# Design review of a nanobody against ribosome-binding factor A

The nanobody covered a mostly helical surface of bacterial ribosome-binding factor A, where two helices, a loop and part of a strand formed a hydrophobic patch bordered by charged side chains.

Target sequence: MESNRQKKISKILQQDLADILQGAARKGGLKGIIISVSKVSVTTDLSIAKVYLSVFPSGKADEILAGIKANTPLIKHEVSQRTKNQLRRTPNFMFFIDDSLDYIEKIDKSLKGIDNPINP

Starting nanobody: QVQLVESGGGMVQPGGSLRLSCAASGFTIRGFVMSWVRRAPGKGPEWVSTIIEILGLTSYADSVKGRFTISRDNAKNTLYLQMNSLKPEDTALYYCATDGYSETSSMDHWGQGTQVTVSS

In silico complex, binder last:
């Protein structure tokens, strides 16, 4: 069970991580790749944040996860710059792939409806 | 004082190779998206390659894939572009550029460029 503080921190981190990772992909010219943060879960002592990523297409997920894991200190630095007025310390990140079928289906439907995004 | 200095350009015959360098001072390149951009005579800027450190990935324009390799040396604070199998259409002024990871940031810093001329 998460405390209200854990929930607030998780939401802040989810927003900042999504902006950083999506911005990096877009500015890096990674055509057709979508990186999203589906969930962040922070430990009770606020020392660790578990970050669940969704990557489309799913065949790219392992490569992107490996790169993110290898560069976690840089990602933590970027988050700490954005949260310095909200958090005394940025948690250490652990990254995972969220392979939820519902999330994958939502991304697939969005790409298929690019001209007129009416409900499929 | 933030500065980017490109070097390593010159005249080379078709099929030749060059290695461009971009030395950065006043900031650490590991915290940025780093790119090579070129401008041919009579044309606008053309994106060439980007290294996205927080994702551990590189990307290339289709016109240079398989021939050019972007890399960095964080200890020397230097970005590189290895250019092989050069063609006359690669003739351009080559710039390195930085960008942050925010979706709202623009290219923050540009060098003066180094001229590459490929002619028989």
């Amino acid at each position: 069970m998460e405390s209200n503080r854990q929930k607030k921190i998780s939401k802040i981190l989810q927003q900042d991580l999504a902006d950083i990772l999506q911005g990096a992909a877009r500015k890096g010219g990674l055509k057709g790749i979508i990186i999203s943060v589906s969930k962040v879960s922070v430990t009770t002592d606020l020392s660790i944040a578990k970050v669940y990523l969704s990557v489309f297409p799913s065949g790219k997920a392992d490569e992107i996860l490996a790169g993110i894991k290898a560069n976690t200190p840089l990602i933590k630095h970027e988050v700490s710059q954005r949260t310095k007025n909200q958090l005394r310390r940025t948690p250490n990140f652990m990254f995972f792939i969220d392979d939820s079928l519902d999330y994958i289906e939502k991304i697939d439907k969005s790409l298929k409806g690019i001209d007129n995004p009416i409900n499929p | 004082q933030v500065q980017l200095v490109e070097s390593g350009g010159g005249m080379v015959q078709p099929g030749g190779s060059l290695r461009l360098s971009c030395a950065a001072s006043g900031f650490t390149i590991r915290g940025f998206v780093m790119s090579w951009v070129r401008r041919a005579p009579g044309k606008g800027p053309e994106w060439v390659s980007t290294i996205i450190e927080i994702l551990g990935l590189t990307s290339y324009a289709d016109s240079v894939k398989g021939r050019f390799t972007i890399s960095r040396d964080n200890a020397k604070n230097t970005l590189y572009l290895q250019m092989n199998s050069l063609k006359p259409e690669d003739t351009a002024l080559y710039y390195c550029a930085t960008d942050g990871y925010s979706e709202t940031s623009s290219m923050d810093h540009w060098g003066q460029g180094t001229q590459v001329t490929v002619s028989s």

All structures and binding effects here were computed and would need experiments to confirm them. Numbering runs sequentially along each chain, without an antibody scheme. Every mutation was in the binder, and each design was compared with its parent sequence, the best design up to that point.

Design 1. S105D replaced a CDR3 serine that hydrogen-bonded to target K27 through both backbone and side chain. Introduced into the binder, it gave a predicted affinity that was about the same, and it was not kept. The aspartate retained only the backbone bond and lay near target E78, whose like charge may have offset any attraction to the lysine.

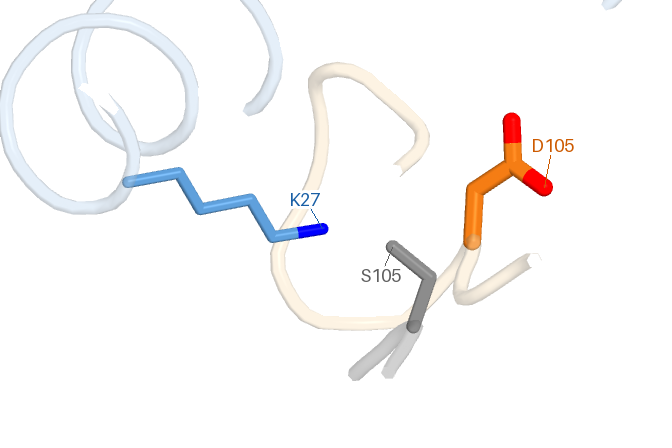
S105D beside target K27, with the old side chain gray, the new one orange and target residues blue. Throughout, dashed lines are the polar contacts of just the one model drawn; only those that persist from model to model count as bonds in the text.

Design 2. D99M, S105D and S106D changed CDR3, where D99 formed a salt bridge with target K27, S105 hydrogen-bonded to that lysine, and S106 had no lasting contact. Bearing these substitutions, the binder was predicted to bind less strongly. M99 still lay against the lysine but could not pair with its charge, a plausible cost that this combination did not isolate.

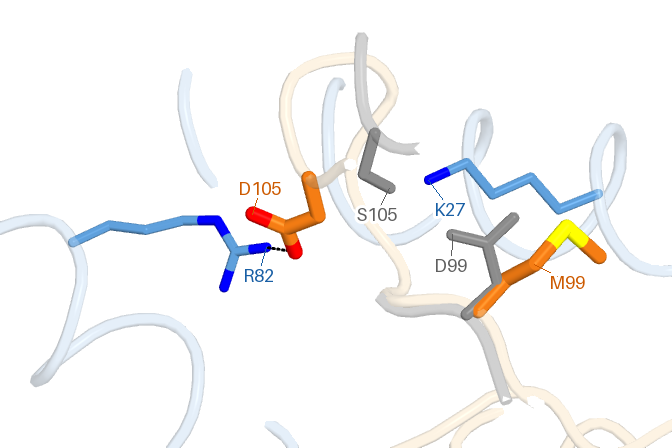
S105D and D99M with target K27 and R82.

Design 3. M107R replaced a CDR3 methionine that made no consistent contact with the target. Once it was introduced, the modelled interaction persisted essentially unaltered, and the parent sequence stayed. The arginine found no regular partner either.

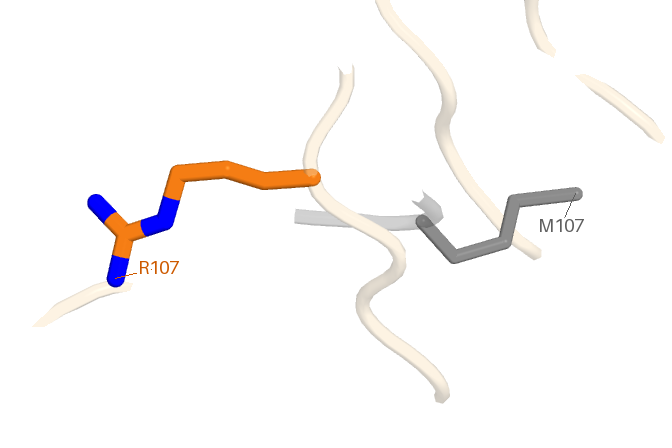
M107R, with no target residue near enough to draw.

Design 4. T104S, S105D and M107R were combined in CDR3; of the old residues, only S105 reliably touched the target, at K27. Together they improved predicted affinity, and all three were carried forward. S104 hydrogen-bonded to target D19, while D105 kept the backbone bond. Binder S102 gained contacts with target D19 and R82, and binder V33 met target K27, although binder R30 left target L74. The smaller residue at 104 may have let the loop settle closer, but T104S was never tested alone.

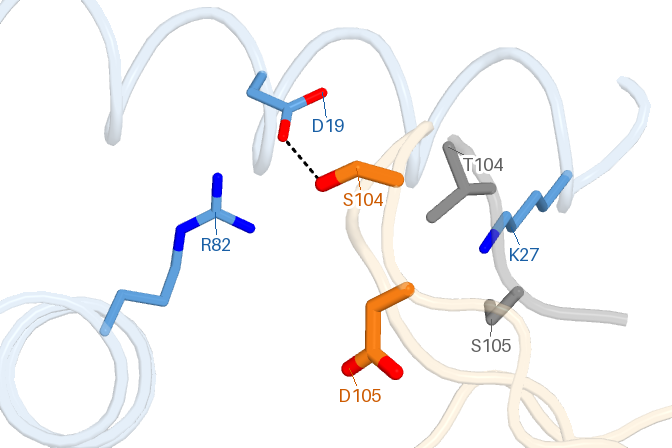
S105D and T104S with target D19, K27 and R82.

Design 5. D108S removed a CDR3 charge that had no persistent partner on the target. With this substitution, the binder was expected to bind less strongly. The serine also stayed clear, and binder R30 regained target L74, so the contacts did not explain the loss.

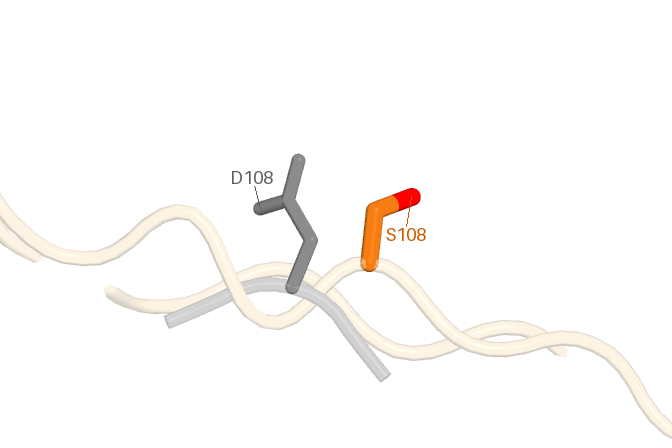
D108S, with no target residue within drawing range.

Design 6. E103P replaced a CDR3 glutamate that formed a salt bridge with target R26, rested against target G23 and R26, and made a backbone hydrogen bond to target D19. Once it was introduced, the computed interaction weakened greatly. Proline only grazed target K27 and R82, and binder Y101 lost its backbone bond to target A24. Lacking both charge and an amide hydrogen, the rigid proline probably removed an anchor and distorted the loop.

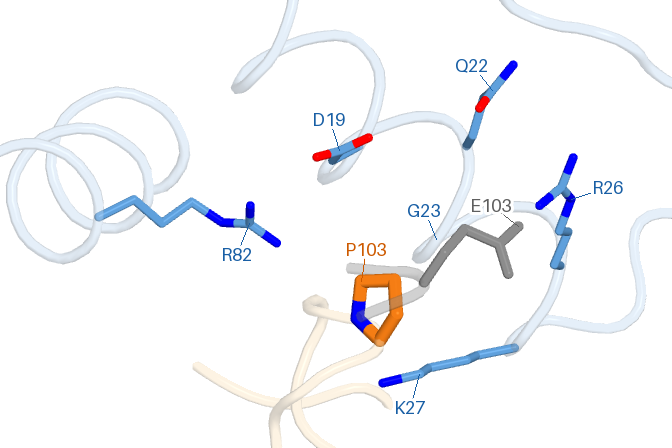
E103P with target D19, Q22, G23, R26, K27 and R82.

Design 7. E53I altered a CDR2 glutamate that leaned on target L74 and hydrogen-bonded through its backbone to target N71. In the binder, it gave a predicted affinity that was severely compromised. Isoleucine kept the bond but lost the leucine contact, while binder S59 lost its bond to target G28 and binder Y101 parted from target A24. The branched side chain may have shifted how both loops sat.

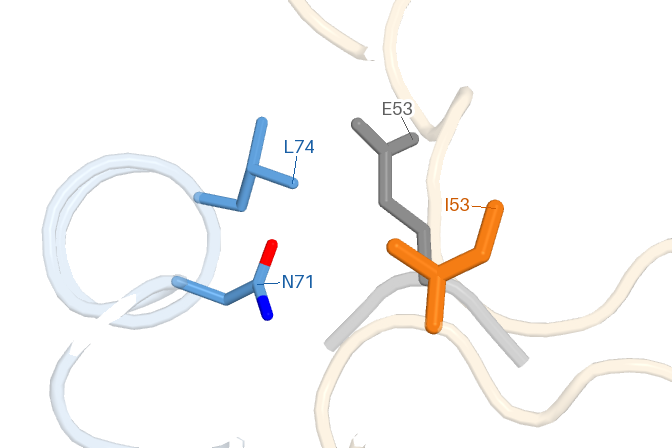
E53I beside target N71 and L74.

Design 8. D105S restored the original serine in place of an aspartate whose backbone bonded to target K27. Bearing this reversion, the binder was predicted to bind less strongly. The backbone bond survived, but binder S102 no longer lay against target D19. Since S105D alone had been neutral, its value apparently depended on T104S, M107R or both.

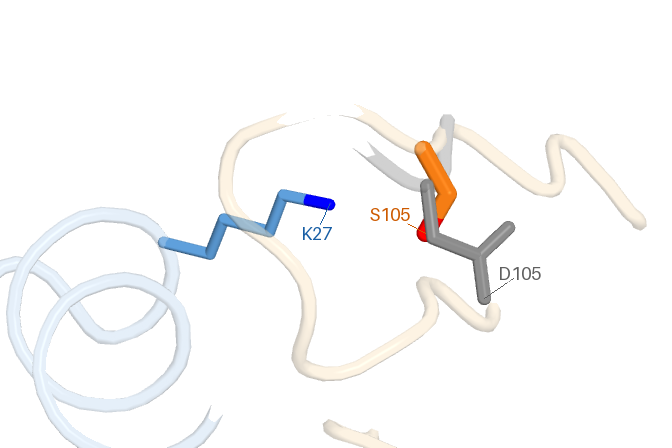
D105S beside target K27.

Design 9. V33L lengthened a CDR1 side chain that touched target K27. Once it was introduced, the modelled interaction strengthened, and this design became the parent sequence. Leucine kept that contact, binder R30 returned to target L74, and binder D105 came near the like charge of target E78. The longer side chain may have fitted the lysine's hydrocarbon stem better.

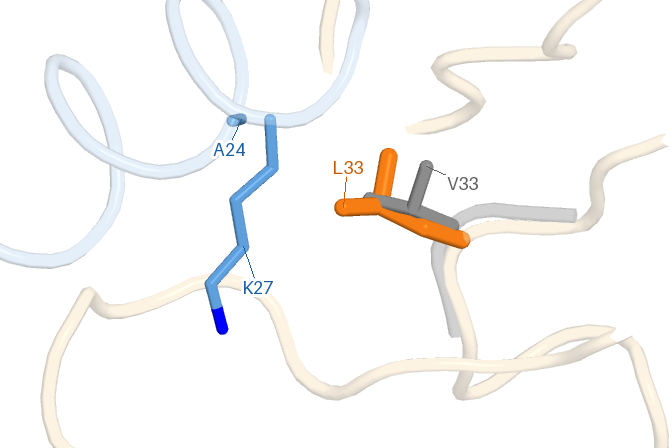
V33L with target A24 and K27.

Design 10. D99E, E103D and R107I changed CDR3 residues that, in this parent sequence, formed salt bridges with target K27, R26 and E78, respectively. Together they compromised predicted affinity. E99 kept its bridge, D103 paired with target R26 and K27 but approached the negative target D19, and I107 lost contact. Either that repulsion or the missing arginine bridge could have contributed.

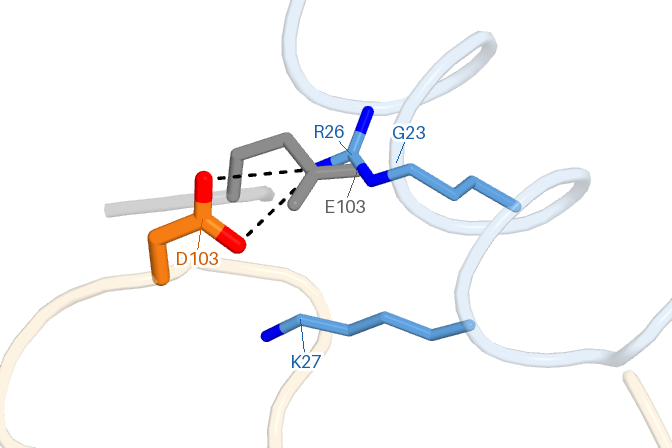
E103D with target G23, R26 and K27.

Design 11. S59H replaced a CDR2 serine hydrogen-bonded to the backbone of target G28. Carrying histidine, the binder was expected to bind less strongly. H59 bonded instead to the backbone of target G29 and pressed against target G29 and L30. The added contact apparently did not make up for the small serine's fit to this loop.

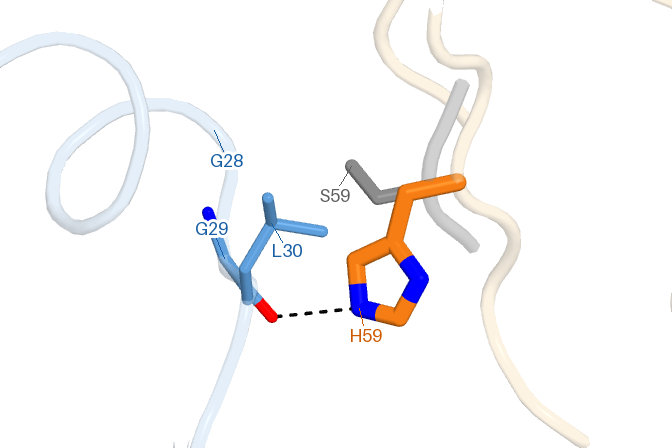
S59H with target G28, G29 and L30.

Design 12. M34N changed a CDR1 methionine with no sustained target contact. With it in place, the computed interaction strengthened, and the mutation was carried forward. Asparagine made no lasting contact either, and binder R30 left target L74, leaving the gain unexplained. This position usually faces a nanobody's core, so an indirect effect on loop shape was possible.

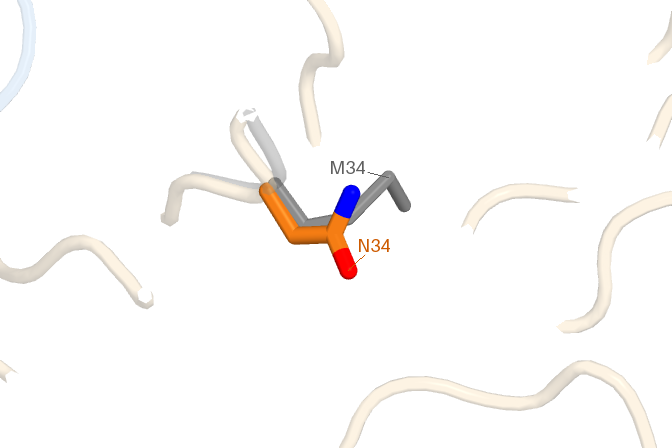
M34N, with no target residue close enough to show.

Design 13. Y101L replaced a CDR3 tyrosine that lay against target A24 and E78 and shared a backbone hydrogen bond with that alanine. Introduced into the binder, it lowered predicted affinity. Leucine kept the bond and the glutamate contact, but both it and binder L55 lost their packing against target A24. The aromatic ring probably filled this space better.

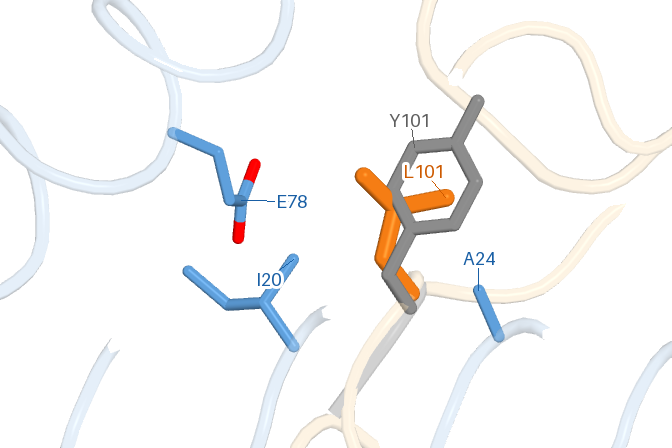
Y101L with target I20, A24 and E78.

Design 14. L33E, T50Q and S102M spanned all three CDRs. L33 had touched target K27, T50 had touched target G28, and S102 had hydrogen-bonded to target K27 and R82. Bearing these substitutions, the binder was predicted to bind far less strongly. It could not be placed reliably on the target, so new contacts were unknown. Crowding or a partly buried charge was plausible, but no single mutation could be blamed.

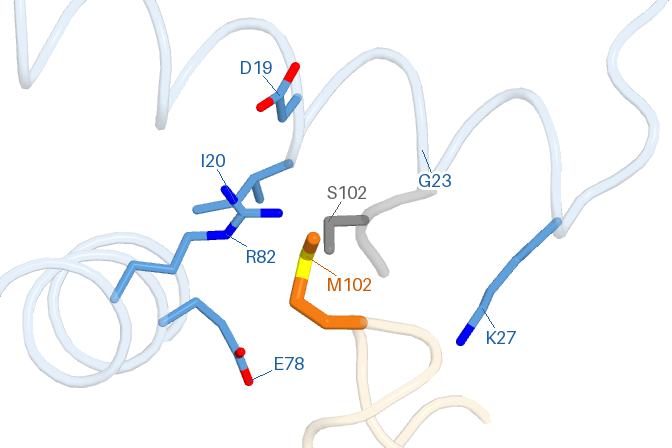
S102M with target D19, I20, G23, K27, E78 and R82.

Design 15. G56D added a side chain to a CDR2 glycine that only brushed target G67 and N71. Once it was introduced, the modelled interaction remained much as before, and the mutation was not kept. Aspartate rested on target G67, binder E103 and S104 bonded to target D19, and binder E103 met target G23. This position seemed to offer room but little benefit.

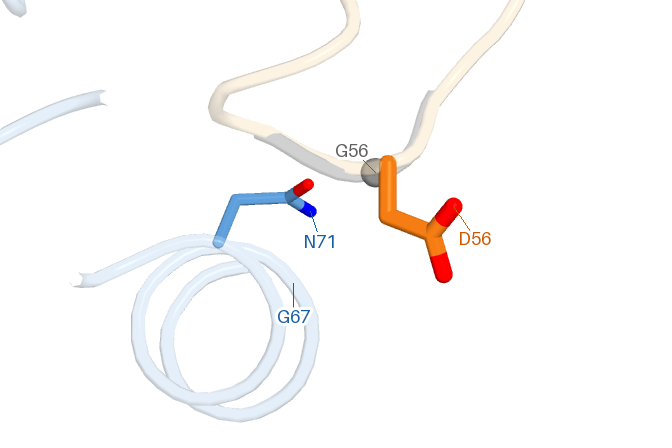
G56D beside target G67 and N71.

Design 16. I54F enlarged a CDR2 isoleucine nestled among target A24, L74 and I75. It gave a predicted affinity that was greatly reduced. No dependable bound arrangement emerged; the ring was probably too bulky for the space between the helices.

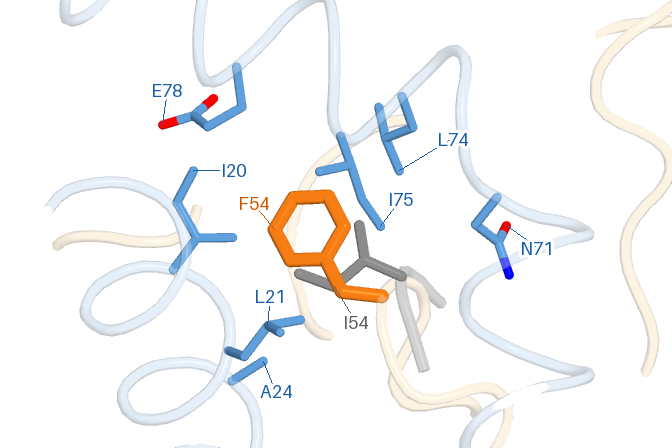
I54F with target I20, L21, A24, N71, L74, I75 and E78.

Design 17. S59V, G100D and Y101S changed residues that hydrogen-bonded to target G28, K27 and A24, respectively, with the tyrosine also covering target A24 and E78. Bearing all three, the binder was expected to bind far less strongly. V59 touched target L30, D100 skimmed target E78, and the S101 backbone bonded to target K27. Binder E103 lost its bridge to target R26, and CDR1 and CDR2 contacts rearranged, suggesting a shifted binder without isolating a cause.

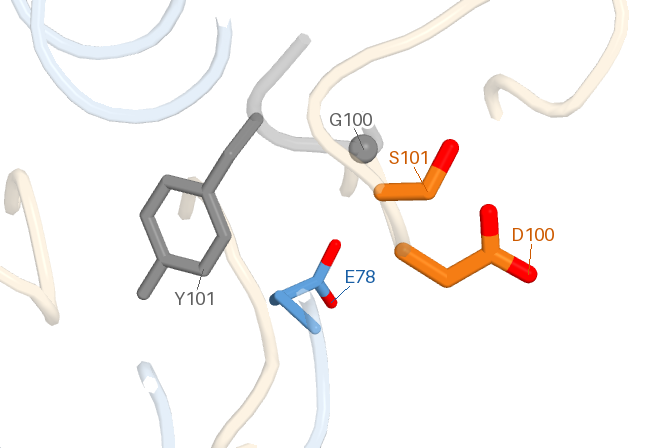
Y101S and G100D near target E78, with the old binder superimposed on the new pose.

The best overall was design 12, which carried V33L, M34N, T104S, S105D and M107R. It was predicted to bind far better than the starting nanobody, through a confidently modelled interface.

Final sequence: QVQLVESGGGMVQPGGSLRLSCAASGFTIRGFLNSWVRRAPGKGPEWVSTIIEILGLTSYADSVKGRFTISRDNAKNTLYLQMNSLKPEDTALYYCATDGYSESDSRDHWGQGTQVTVSS

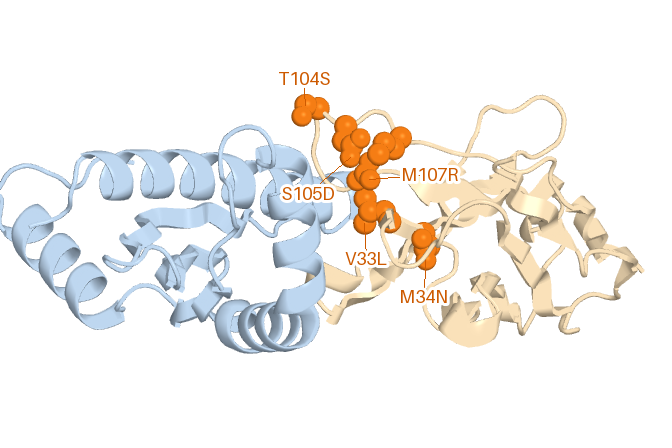
The final complex, with the target pale blue, the binder pale orange and side chains that differ from the start as orange spheres.

On the hydrophobic patch, the predictions favored aliphatic CDR2 residues: binder I52, I54 and L55 surrounded target A24 and reached target L30, I35, I68, L74 and I75. Nearby, they preferred glutamate to isoleucine at binder position 53, a small hydrogen-bonding serine at 59, and tyrosine at 101. Target K27 was the polar hub, held by binder L33, the charge of binder D99 and the CDR3 backbone. Around it, binder E103, R107 and S102 paired with target R26, E78 and R82, respectively.

The predictions also favored keeping binder S104, D105 and R107 together, and retaining binder N34 and D108 despite their lack of direct contact. They argued against a bulky ring at binder position 54, proline at 103 and combinations that gave up salt bridges. Extra contacts alone were no assurance of stronger predicted binding.